The starting design is a 65-residue minibinder that lays two helices across the strands and an adjoining helix of a Rap1a immunity protein domain-containing protein from Comamonas. None of these binders has been made or assayed, and all structures and binding effects are computed.

Target sequence: MKTFISILMLLACGAVAAQPAPKLNERLLRAALEDSLKDADSAKFKNIRYKPSEVGLWKMCGQVNAKNGYGAYSGFERFIGFAIKNQGEPLQYLVLSIGEAAESLCAKDGLN

Starting design: MSERERRARRARRLRRKEELARRLLEILRRESEEEGSDESTEFLKEVEALMKAFLKRARRRLKKQ

Predicted structure:
């Protein structure tokens, strides 16, 4: 009995959750970080993770390392944000936070 | 590029971020109401707080110029 209900529930929700994320565009992601980093153009990324939220919207976590005010890289930090791609519109990113709060929120979503 | 042009570009970016943030919060609020769990409600509150703090800092930076 539980197995049939679980399978039906997964099928009803699976189409929304299965939508693939857009390919990463690092130039646009650097642009989204211009207000948060000293040198966003220098930014390097790794471990980019996505979680679908709604059609055209993904919760996004990753790590960023950019030059500080002395021109030196000081290490990767976690960030949290969103990727947004609506039909007929360009890809957009919004980065909410870099650092400790982003680490906590990304871990809560299993996107660490 | 002149300083005036650089400030204008930052102001346009801020306005676009504010519009996007409002739209995203509406979507997340709907998802939280549909899910109805305490975890989804707490996640929404944390994201809202971070978004508000980020935008407030950005507005302050524009005012100092």
């Amino acid at each position: 009995m539980k197995t049939f209900i679980s399978i039906l529930m997964l099928l009803a929700c699976g189409a929304v959750a299965a939508q693939p994320a857009p390919k990463l565009n690092e130039r646009l992601l650097r642009a989204a970080l211009e207000d948060s980093l000293k040198d966003a153009d220098s930014a390097k990324f790794k471990n980019i993770r996505y979680k679908p939220s709604e059609v055209g919207l993904w919760k996004m976590c990753g790590q960023v390392n950019a030059k500080n005010g002395y021109g030196a890289y000081s290490g990767f930090e976690r960030f949290i944000g969103f990727a947004i791609k609506n039909q007929g519109e360009p890809l957009q990113y919004l980065v909410l936070s870099i650092g400790e709060a982003a680490e906590s929120l990304c871990a809560k979503d299993g996107l660490n | 590029m002149s300083e005036r042009e650089r400030r204008a570009r930052r102001a346009r970016r801020l306005r676009r971020k504010e519009e996007l943030a409002r739209r995203l919060l509406e979507i997340l609020r709907r998802e939280s109401e549909e899910e109805g769990s305490d975890e989804s409600t707490e996640f929404l509150k944390e994201v809202e707080a971070l978004m508000k703090a980020f935008l407030k800092r950005a507005r302050r930076r524009l005012k100092k110029q």

On binder helix 1, Leu20, Leu24, Ile27 and Leu28 cover a hydrophobic patch formed by target Leu57, Phe82, Ile84 and Leu94. Salt bridges flank it: binder Arg13 and Lys17 engage the target's acidic Glu34 and Asp35 segment, and binder Arg30 pairs with target Glu54. On helix 2, Phe43, Glu46 and Leu50 gather around target Leu105, while Met51 rests on target Leu96. Each step is compared with the parent sequence, the best design up to that point.

Step 1 combines p.Arg30His and p.Glu31Val and is predicted to be neutral. Binder position 30 loses its salt bridge to target Glu54. Val31 gives up a hydrogen bond to target Ser53 but lies against Glu54, where the old glutamate brought a like charge. Lost attraction and relieved repulsion may cancel. Like any mutations that fail to improve on the parent sequence, these are dropped.

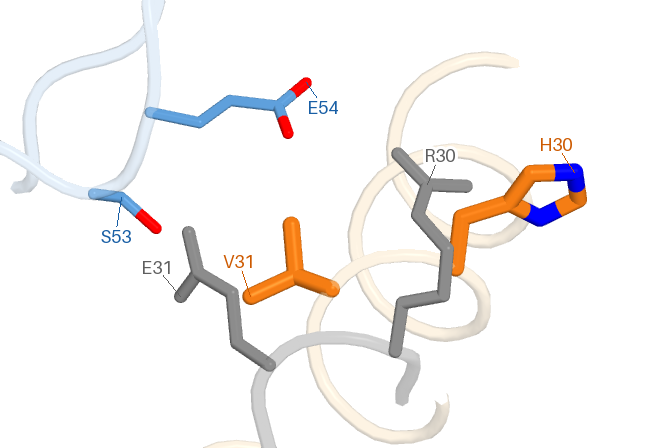
The mutations p.Arg30His and p.Glu31Val beside target Ser53 and Glu54, with old side chains gray, new ones orange and target residues blue. Throughout, dashed lines are the polar contacts of just the one model drawn; a bond that most other predictions lack is treated as absent in the text.

In step 2, p.Arg10Lys is predicted to be tolerated, without benefit. Neither side chain keeps a contact with the target from this early position in helix 1, and the positive charge is conserved.

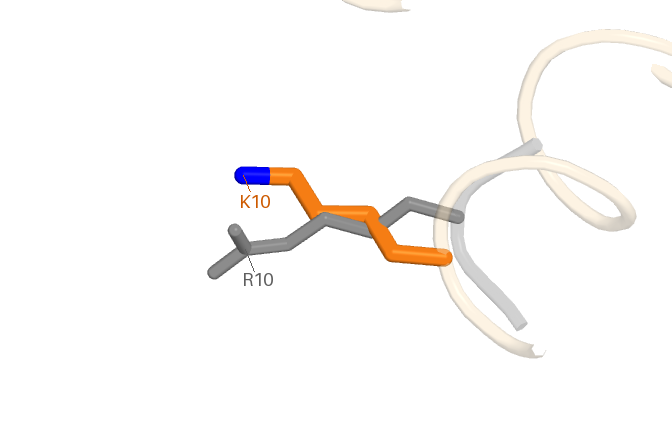
The site of p.Arg10Lys, with the old binder laid onto the new pose and no target residue near enough to draw.

Step 3, p.Leu50Phe, is predicted to impair binding. The binder's leucine fits against target Ser97 and Leu105, between a strand and a helix. A rigid ring may be too bulky there, but the variant cannot be placed reliably, so its contacts are unknown.

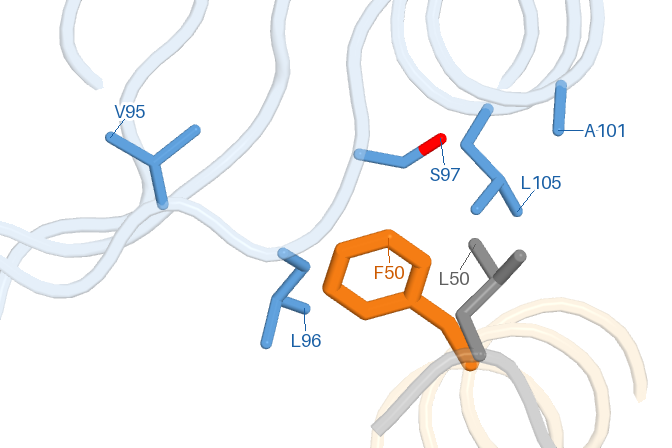
The p.Leu50Phe variant laid onto the earlier pose, near target Leu96, Ser97, Ala101 and Leu105.

A neutral effect is predicted for p.Ile27Ser in step 4. The binder's isoleucine leans on target Glu54 and Leu57, whereas serine hydrogen-bonds to Glu54. At this edge of the hydrophobic patch, a polar bond seems to compensate for lost packing.

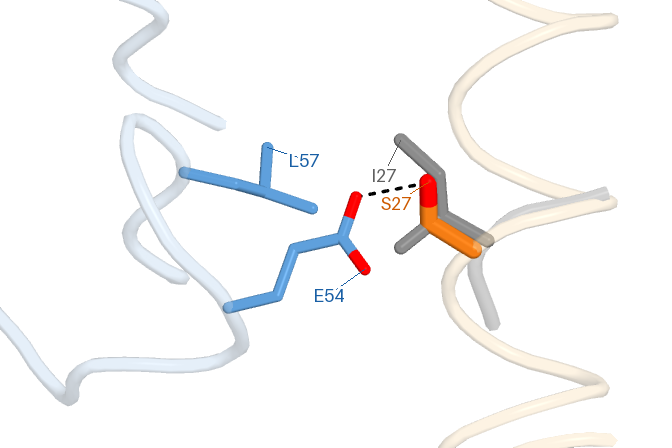
The mutation p.Ile27Ser with target Glu54 and Leu57.

Step 5 pairs p.Arg23Gln with p.Glu31Gln and is predicted to improve binding. Binder Arg23 only grazes target Asn86 and Glu89, and Gln23 holds no lasting contact. Binder Gln31 keeps the hydrogen bond to target Ser53, adds one to its backbone and removes the negative charge beside target Glu54. Elsewhere, binder Leu20 gains target Gln92, while binder Leu24 and Leu50 lose target Leu94 and Leu105, respectively. The amide at 31 is a plausible cause, but neither mutation is tried alone. Both enter the parent sequence.

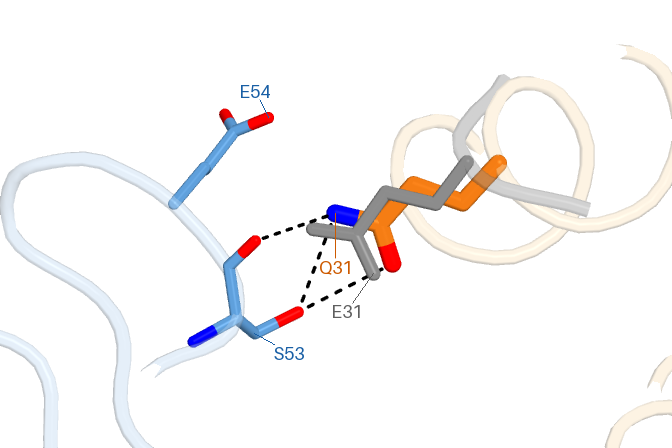
The mutation p.Glu31Gln with target Ser53 and Glu54.

Together, p.Leu20Arg and p.Ala21Ile in step 6 are predicted to be deleterious. Binder Leu20 sits against target Ile84 and Gln92, and binder Ala21 just reaches target Leu94. The variant has no dependable pose. A charge on the hydrophobic patch or crowding by isoleucine could be responsible, and the two cannot be separated.

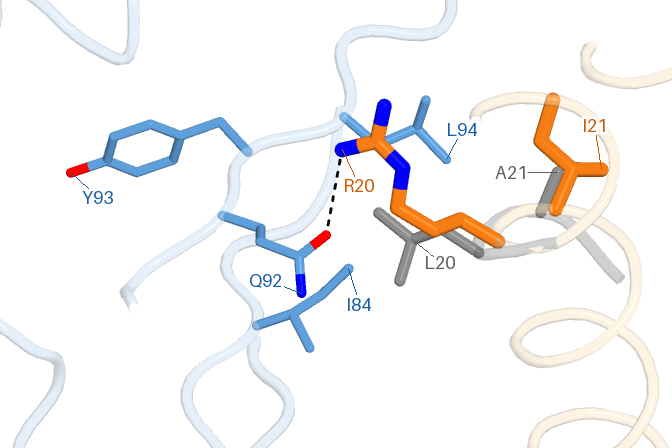
The mutations p.Leu20Arg and p.Ala21Ile with target Ile84, Gln92, Tyr93 and Leu94.

Step 7 introduces p.Leu50Val, which is predicted to be damaging. In this parent sequence, Leu50 contacts target Ser97 and Ala101. Valine is shorter and less suited to a helix, which may matter in this background, but the variant's placement is too uncertain for contacts to explain the result.

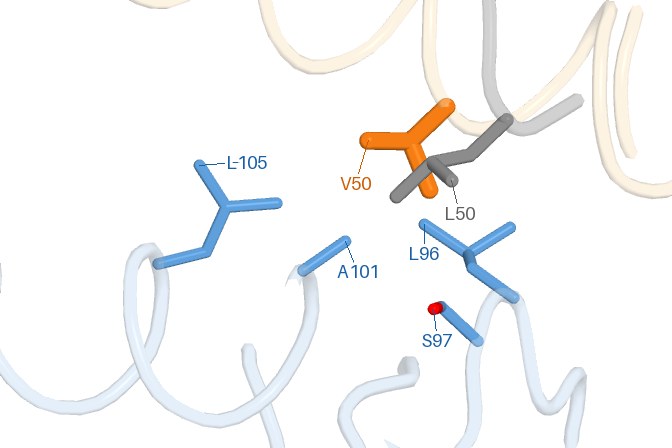
The mutation p.Leu50Val with target Leu96, Ser97, Ala101 and Leu105.

In step 8, p.Phe43Tyr is predicted to be beneficial. The ring on binder helix 2 stays against target Lys59 and Leu105, and now also meets target Asp109 and hydrogen-bonds to it. Binder Leu24 regains target Leu94. Tyrosine probably suits this mixed surface because it preserves aromatic packing while offering a hydroxyl to the carboxylate. Tyr43 is carried forward.

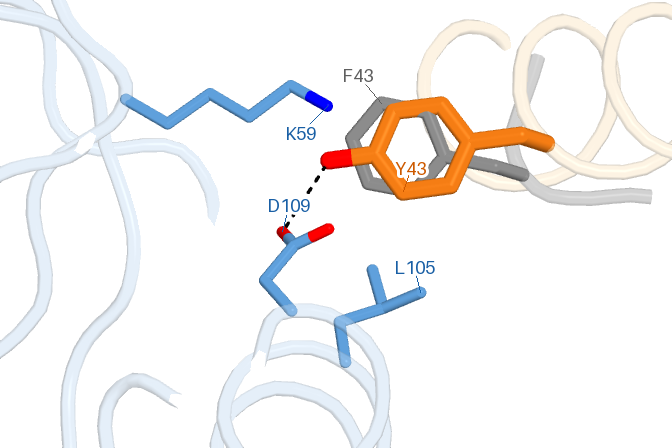
The mutation p.Phe43Tyr with target Lys59, Leu105 and Asp109.

Step 9, p.Leu50Ile, is predicted to be neutral. The binder's leucine touches target Leu96, Ser97 and Ala101, while isoleucine retains only Leu96. An aliphatic side chain of the same size appears sufficient despite the narrower contact.

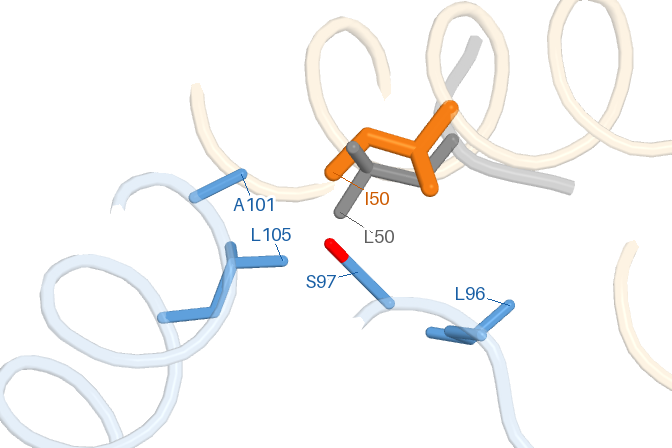
The mutation p.Leu50Ile among target Leu96, Ser97, Ala101 and Leu105.

The mutation in step 10, p.Gln31Leu, is predicted to be tolerated, with no gain. Binder Gln31 here hydrogen-bonds to target Glu54 and the backbone of target Ser53. Leucine simply rests against Ser53, and binder Leu24 loses target Leu94. Packing by an uncharged side chain can apparently stand in for those bonds.

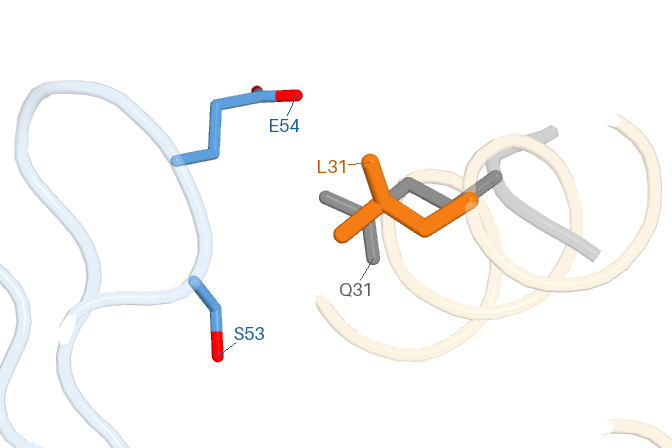
The mutation p.Gln31Leu beside target Ser53 and Glu54.

For p.Glu34Leu in step 11, the prediction is neutral. This binder position, late in helix 1, makes no persistent target contact with either residue, which probably explains why removing its charge matters little.

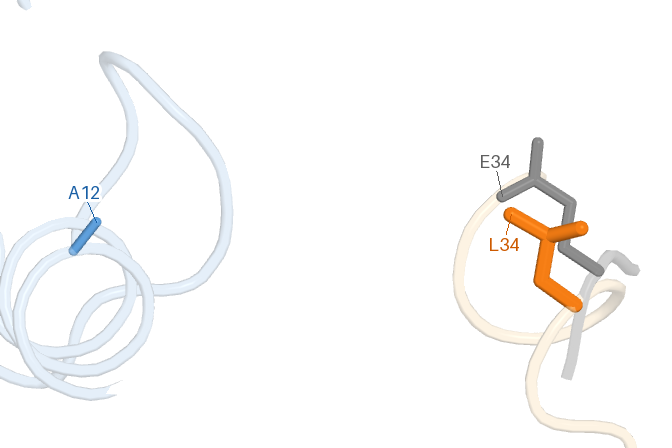
The binder mutation p.Glu34Leu with target Ala12.

Step 12, p.Tyr43Leu, is predicted to impair binding severely. Leucine only brushes target Lys59, Leu105 and Asp109, all of which the tyrosine lies against, and it cannot hydrogen-bond to Asp109. Binder Leu50 also loses target Ala101, although binder Phe54 gains target Leu94. Hydrophobicity alone seems inadequate at 43 without the ring's reach and polar tip.

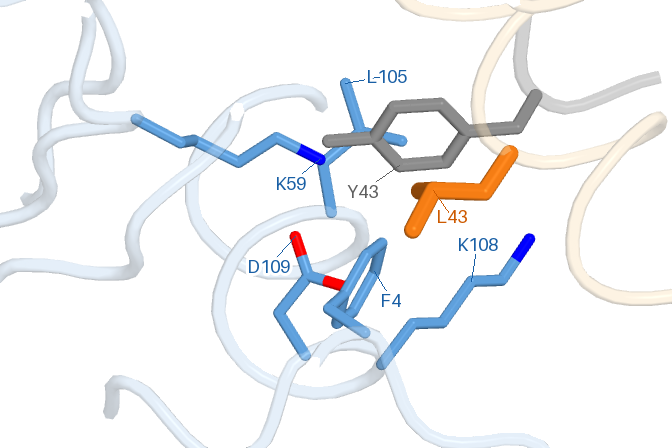
The mutation p.Tyr43Leu with target Lys59, Leu105, Lys108 and Asp109.

In step 13, p.Gln31Arg is predicted to be deleterious. The glutamine's hydrogen bonds to target Ser53 and Glu54 give way to glancing contact, and binder Leu24 loses target Leu94. No salt bridge forms with Glu54 despite the opposite charge, suggesting that the long arginine fits this spot poorly.

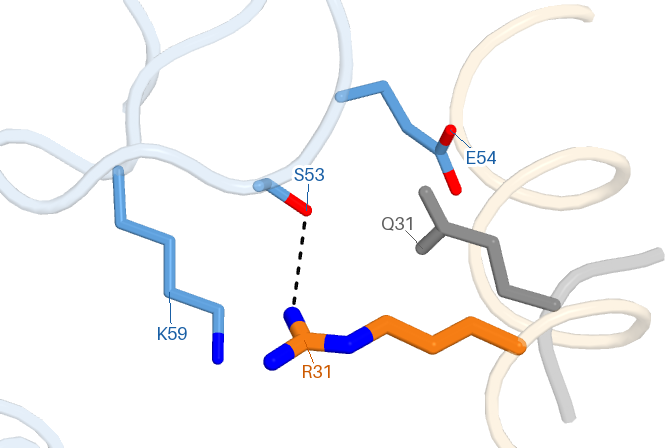
The mutation p.Gln31Arg with target Ser53, Glu54 and Lys59.

Step 14 repeats p.Leu50Phe on the current parent sequence, where it is predicted to be highly damaging. The binder's leucine nestles against target Leu96, Ser97 and Ala101, while the phenylalanine variant again yields no trustworthy pose. Losses in both backgrounds support the inference that space here is limited.

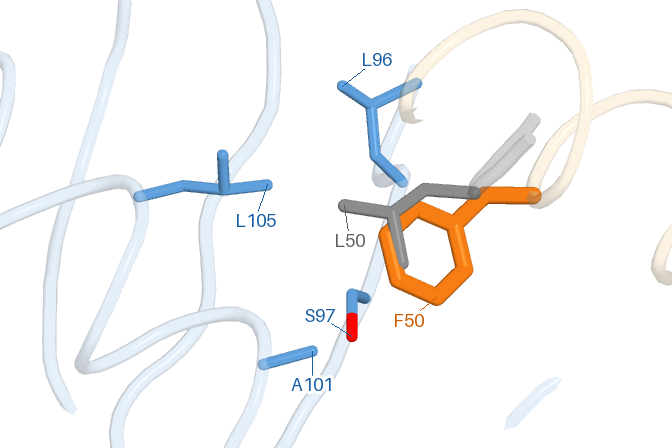
The mutation p.Leu50Phe among target Leu96, Ser97, Ala101 and Leu105.

In step 15, p.Arg57Met is predicted to be neutral. Arg57, on binder helix 2, has no stable target partner. Methionine settles against target Asp35, and binder Arg61 gains a salt bridge to the same loop residue. The contacts do not explain why these additions bring no advantage.

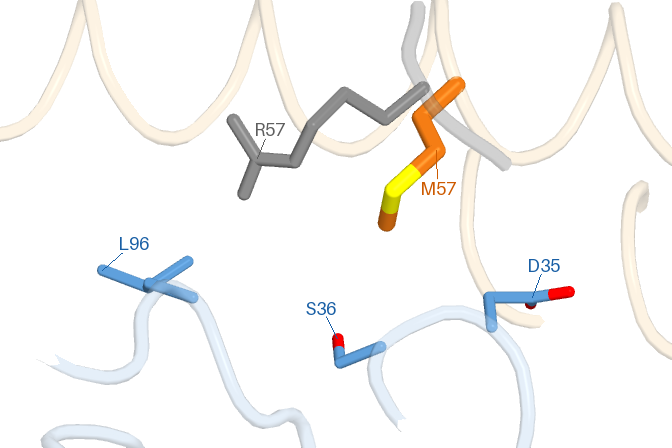
The mutation p.Arg57Met with target Asp35, Ser36 and Leu96.

Step 16 returns to p.Leu50Val, now predicted to be tolerated, though no better than the parent sequence. Valine keeps target Leu96 and Ser97 and exchanges Ala101 for Leu105, while binder Glu46 gains a hydrogen bond to target Ser104. Only binder Tyr43 distinguishes this variant from that of step 7, so firmer anchoring of helix 2 may accommodate the smaller residue.

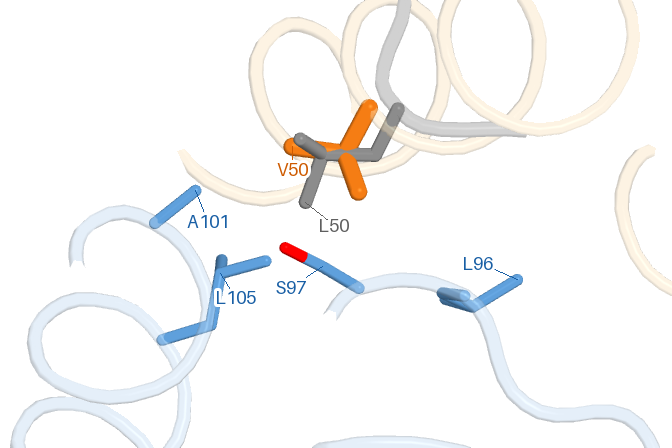
The mutation p.Leu50Val beside target Leu96, Ser97, Ala101 and Leu105.

Step 17 combines p.Arg30Glu and p.Glu46Leu, a pair predicted to impair binding. Binder position 30 loses its salt bridge to target Glu54 and now carries the same charge as that former partner. Binder Leu46 stays on target Leu105 but cannot replace the bridge to target Lys108, and binder Lys17 loses target Leu94. Removing a charge pair from each helix is a likely cause, though neither mutation can be blamed individually.

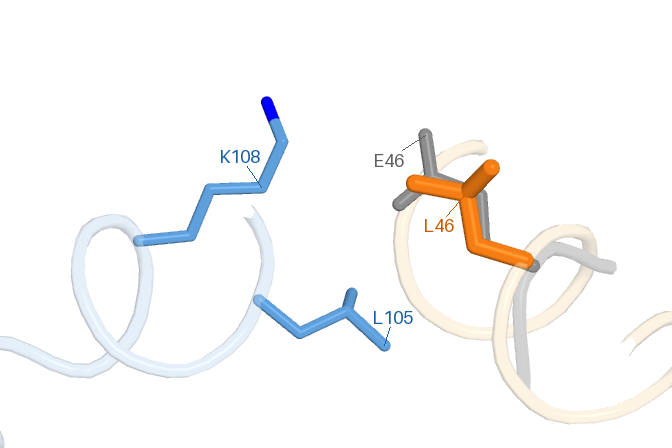
The mutation p.Glu46Leu with target Leu105 and Lys108.

In step 18, p.Gln31Ser is predicted to be damaging. Serine appears too short to reach target Ser53 and Glu54 as glutamine does, and offers no packing in exchange. Binder Arg30 also loses its bridge to target Glu54, and binder Leu24 parts from target Leu94.

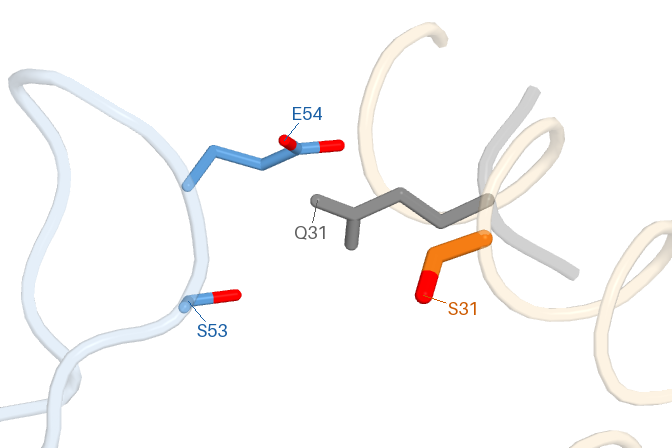
The mutation p.Gln31Ser beside target Ser53 and Glu54.

Step 19, p.Leu24Val, is predicted to be strongly advantageous. Binder Leu24 contacts target Leu57, Phe82 and Leu94, whereas valine sits on Phe82 and Ile84. Polar links appear elsewhere: binder Arg16 and Arg61 form salt bridges with target Glu89 and Asp35, respectively, and binder Gln23 hydrogen-bonds to target Asn86. A smaller central side chain may let the helices settle so that these residues reach the target's loops. Val24 is kept.

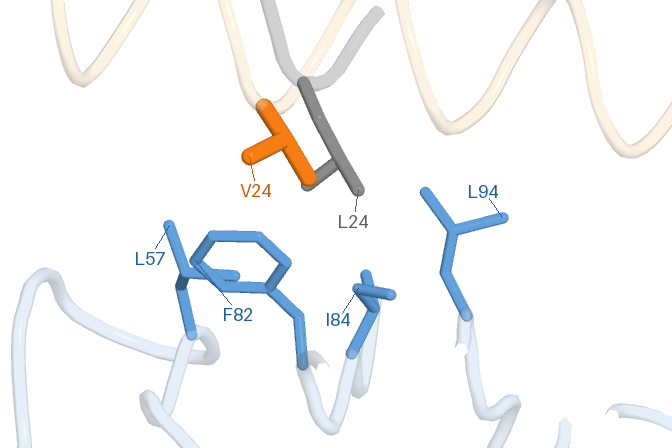
The mutation p.Leu24Val with target Leu57, Phe82, Ile84 and Leu94.

The best design overall carries p.Arg23Gln, p.Leu24Val, p.Glu31Gln and p.Phe43Tyr. It is predicted to bind far better than the start, and its interface is modelled with confidence.

Final design: MSERERRARRARRLRRKEELARQVLEILRRQSEEEGSDESTEYLKEVEALMKAFLKRARRRLKKQ

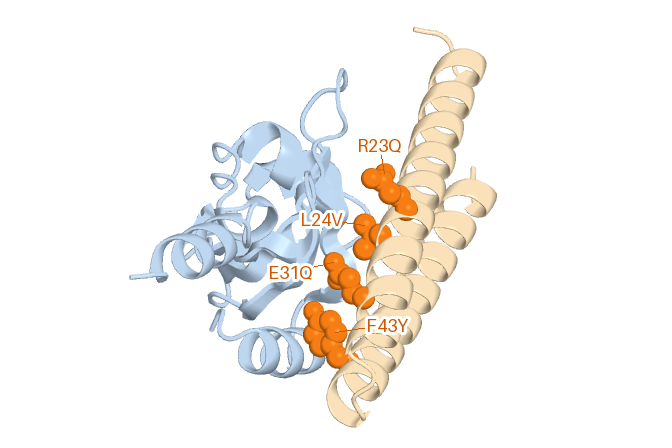
The whole final complex, with the target pale blue, the binder pale orange and side chains that differ from the start as orange spheres.

The predictions favor a compact hydrophobic face over the target's strands. Binder Leu20, Val24, Leu28 and Val47 cover target Phe82 and Ile84, while binder Met51 and Phe54 cover the stretch around target Leu94 and Leu96. Valine is much preferred to leucine at binder position 24. Position 43 does best with tyrosine, lying on target Lys59 and Leu105 and bonding to Asp109. Position 50 suits leucine or isoleucine, with valine tolerated only in the Tyr43 background.

At the rim, the predictions favor an uncharged residue at binder position 31 that reaches target Ser53, such as glutamine or leucine. The best design also matches charges: binder Arg13, Lys17 and Arg61 face target Glu34 and Asp35, and binder Arg16, Arg30 and Glu46 pair with target Glu89, Glu54 and Lys108, respectively. Binder positions 10, 27, 34 and 57 accept the mutations tried. The predictions argue against phenylalanine at 50, leucine at 43, and arginine or serine at 31, and against combining Arg20 with Ile21 or Glu30 with Leu46 in the binder.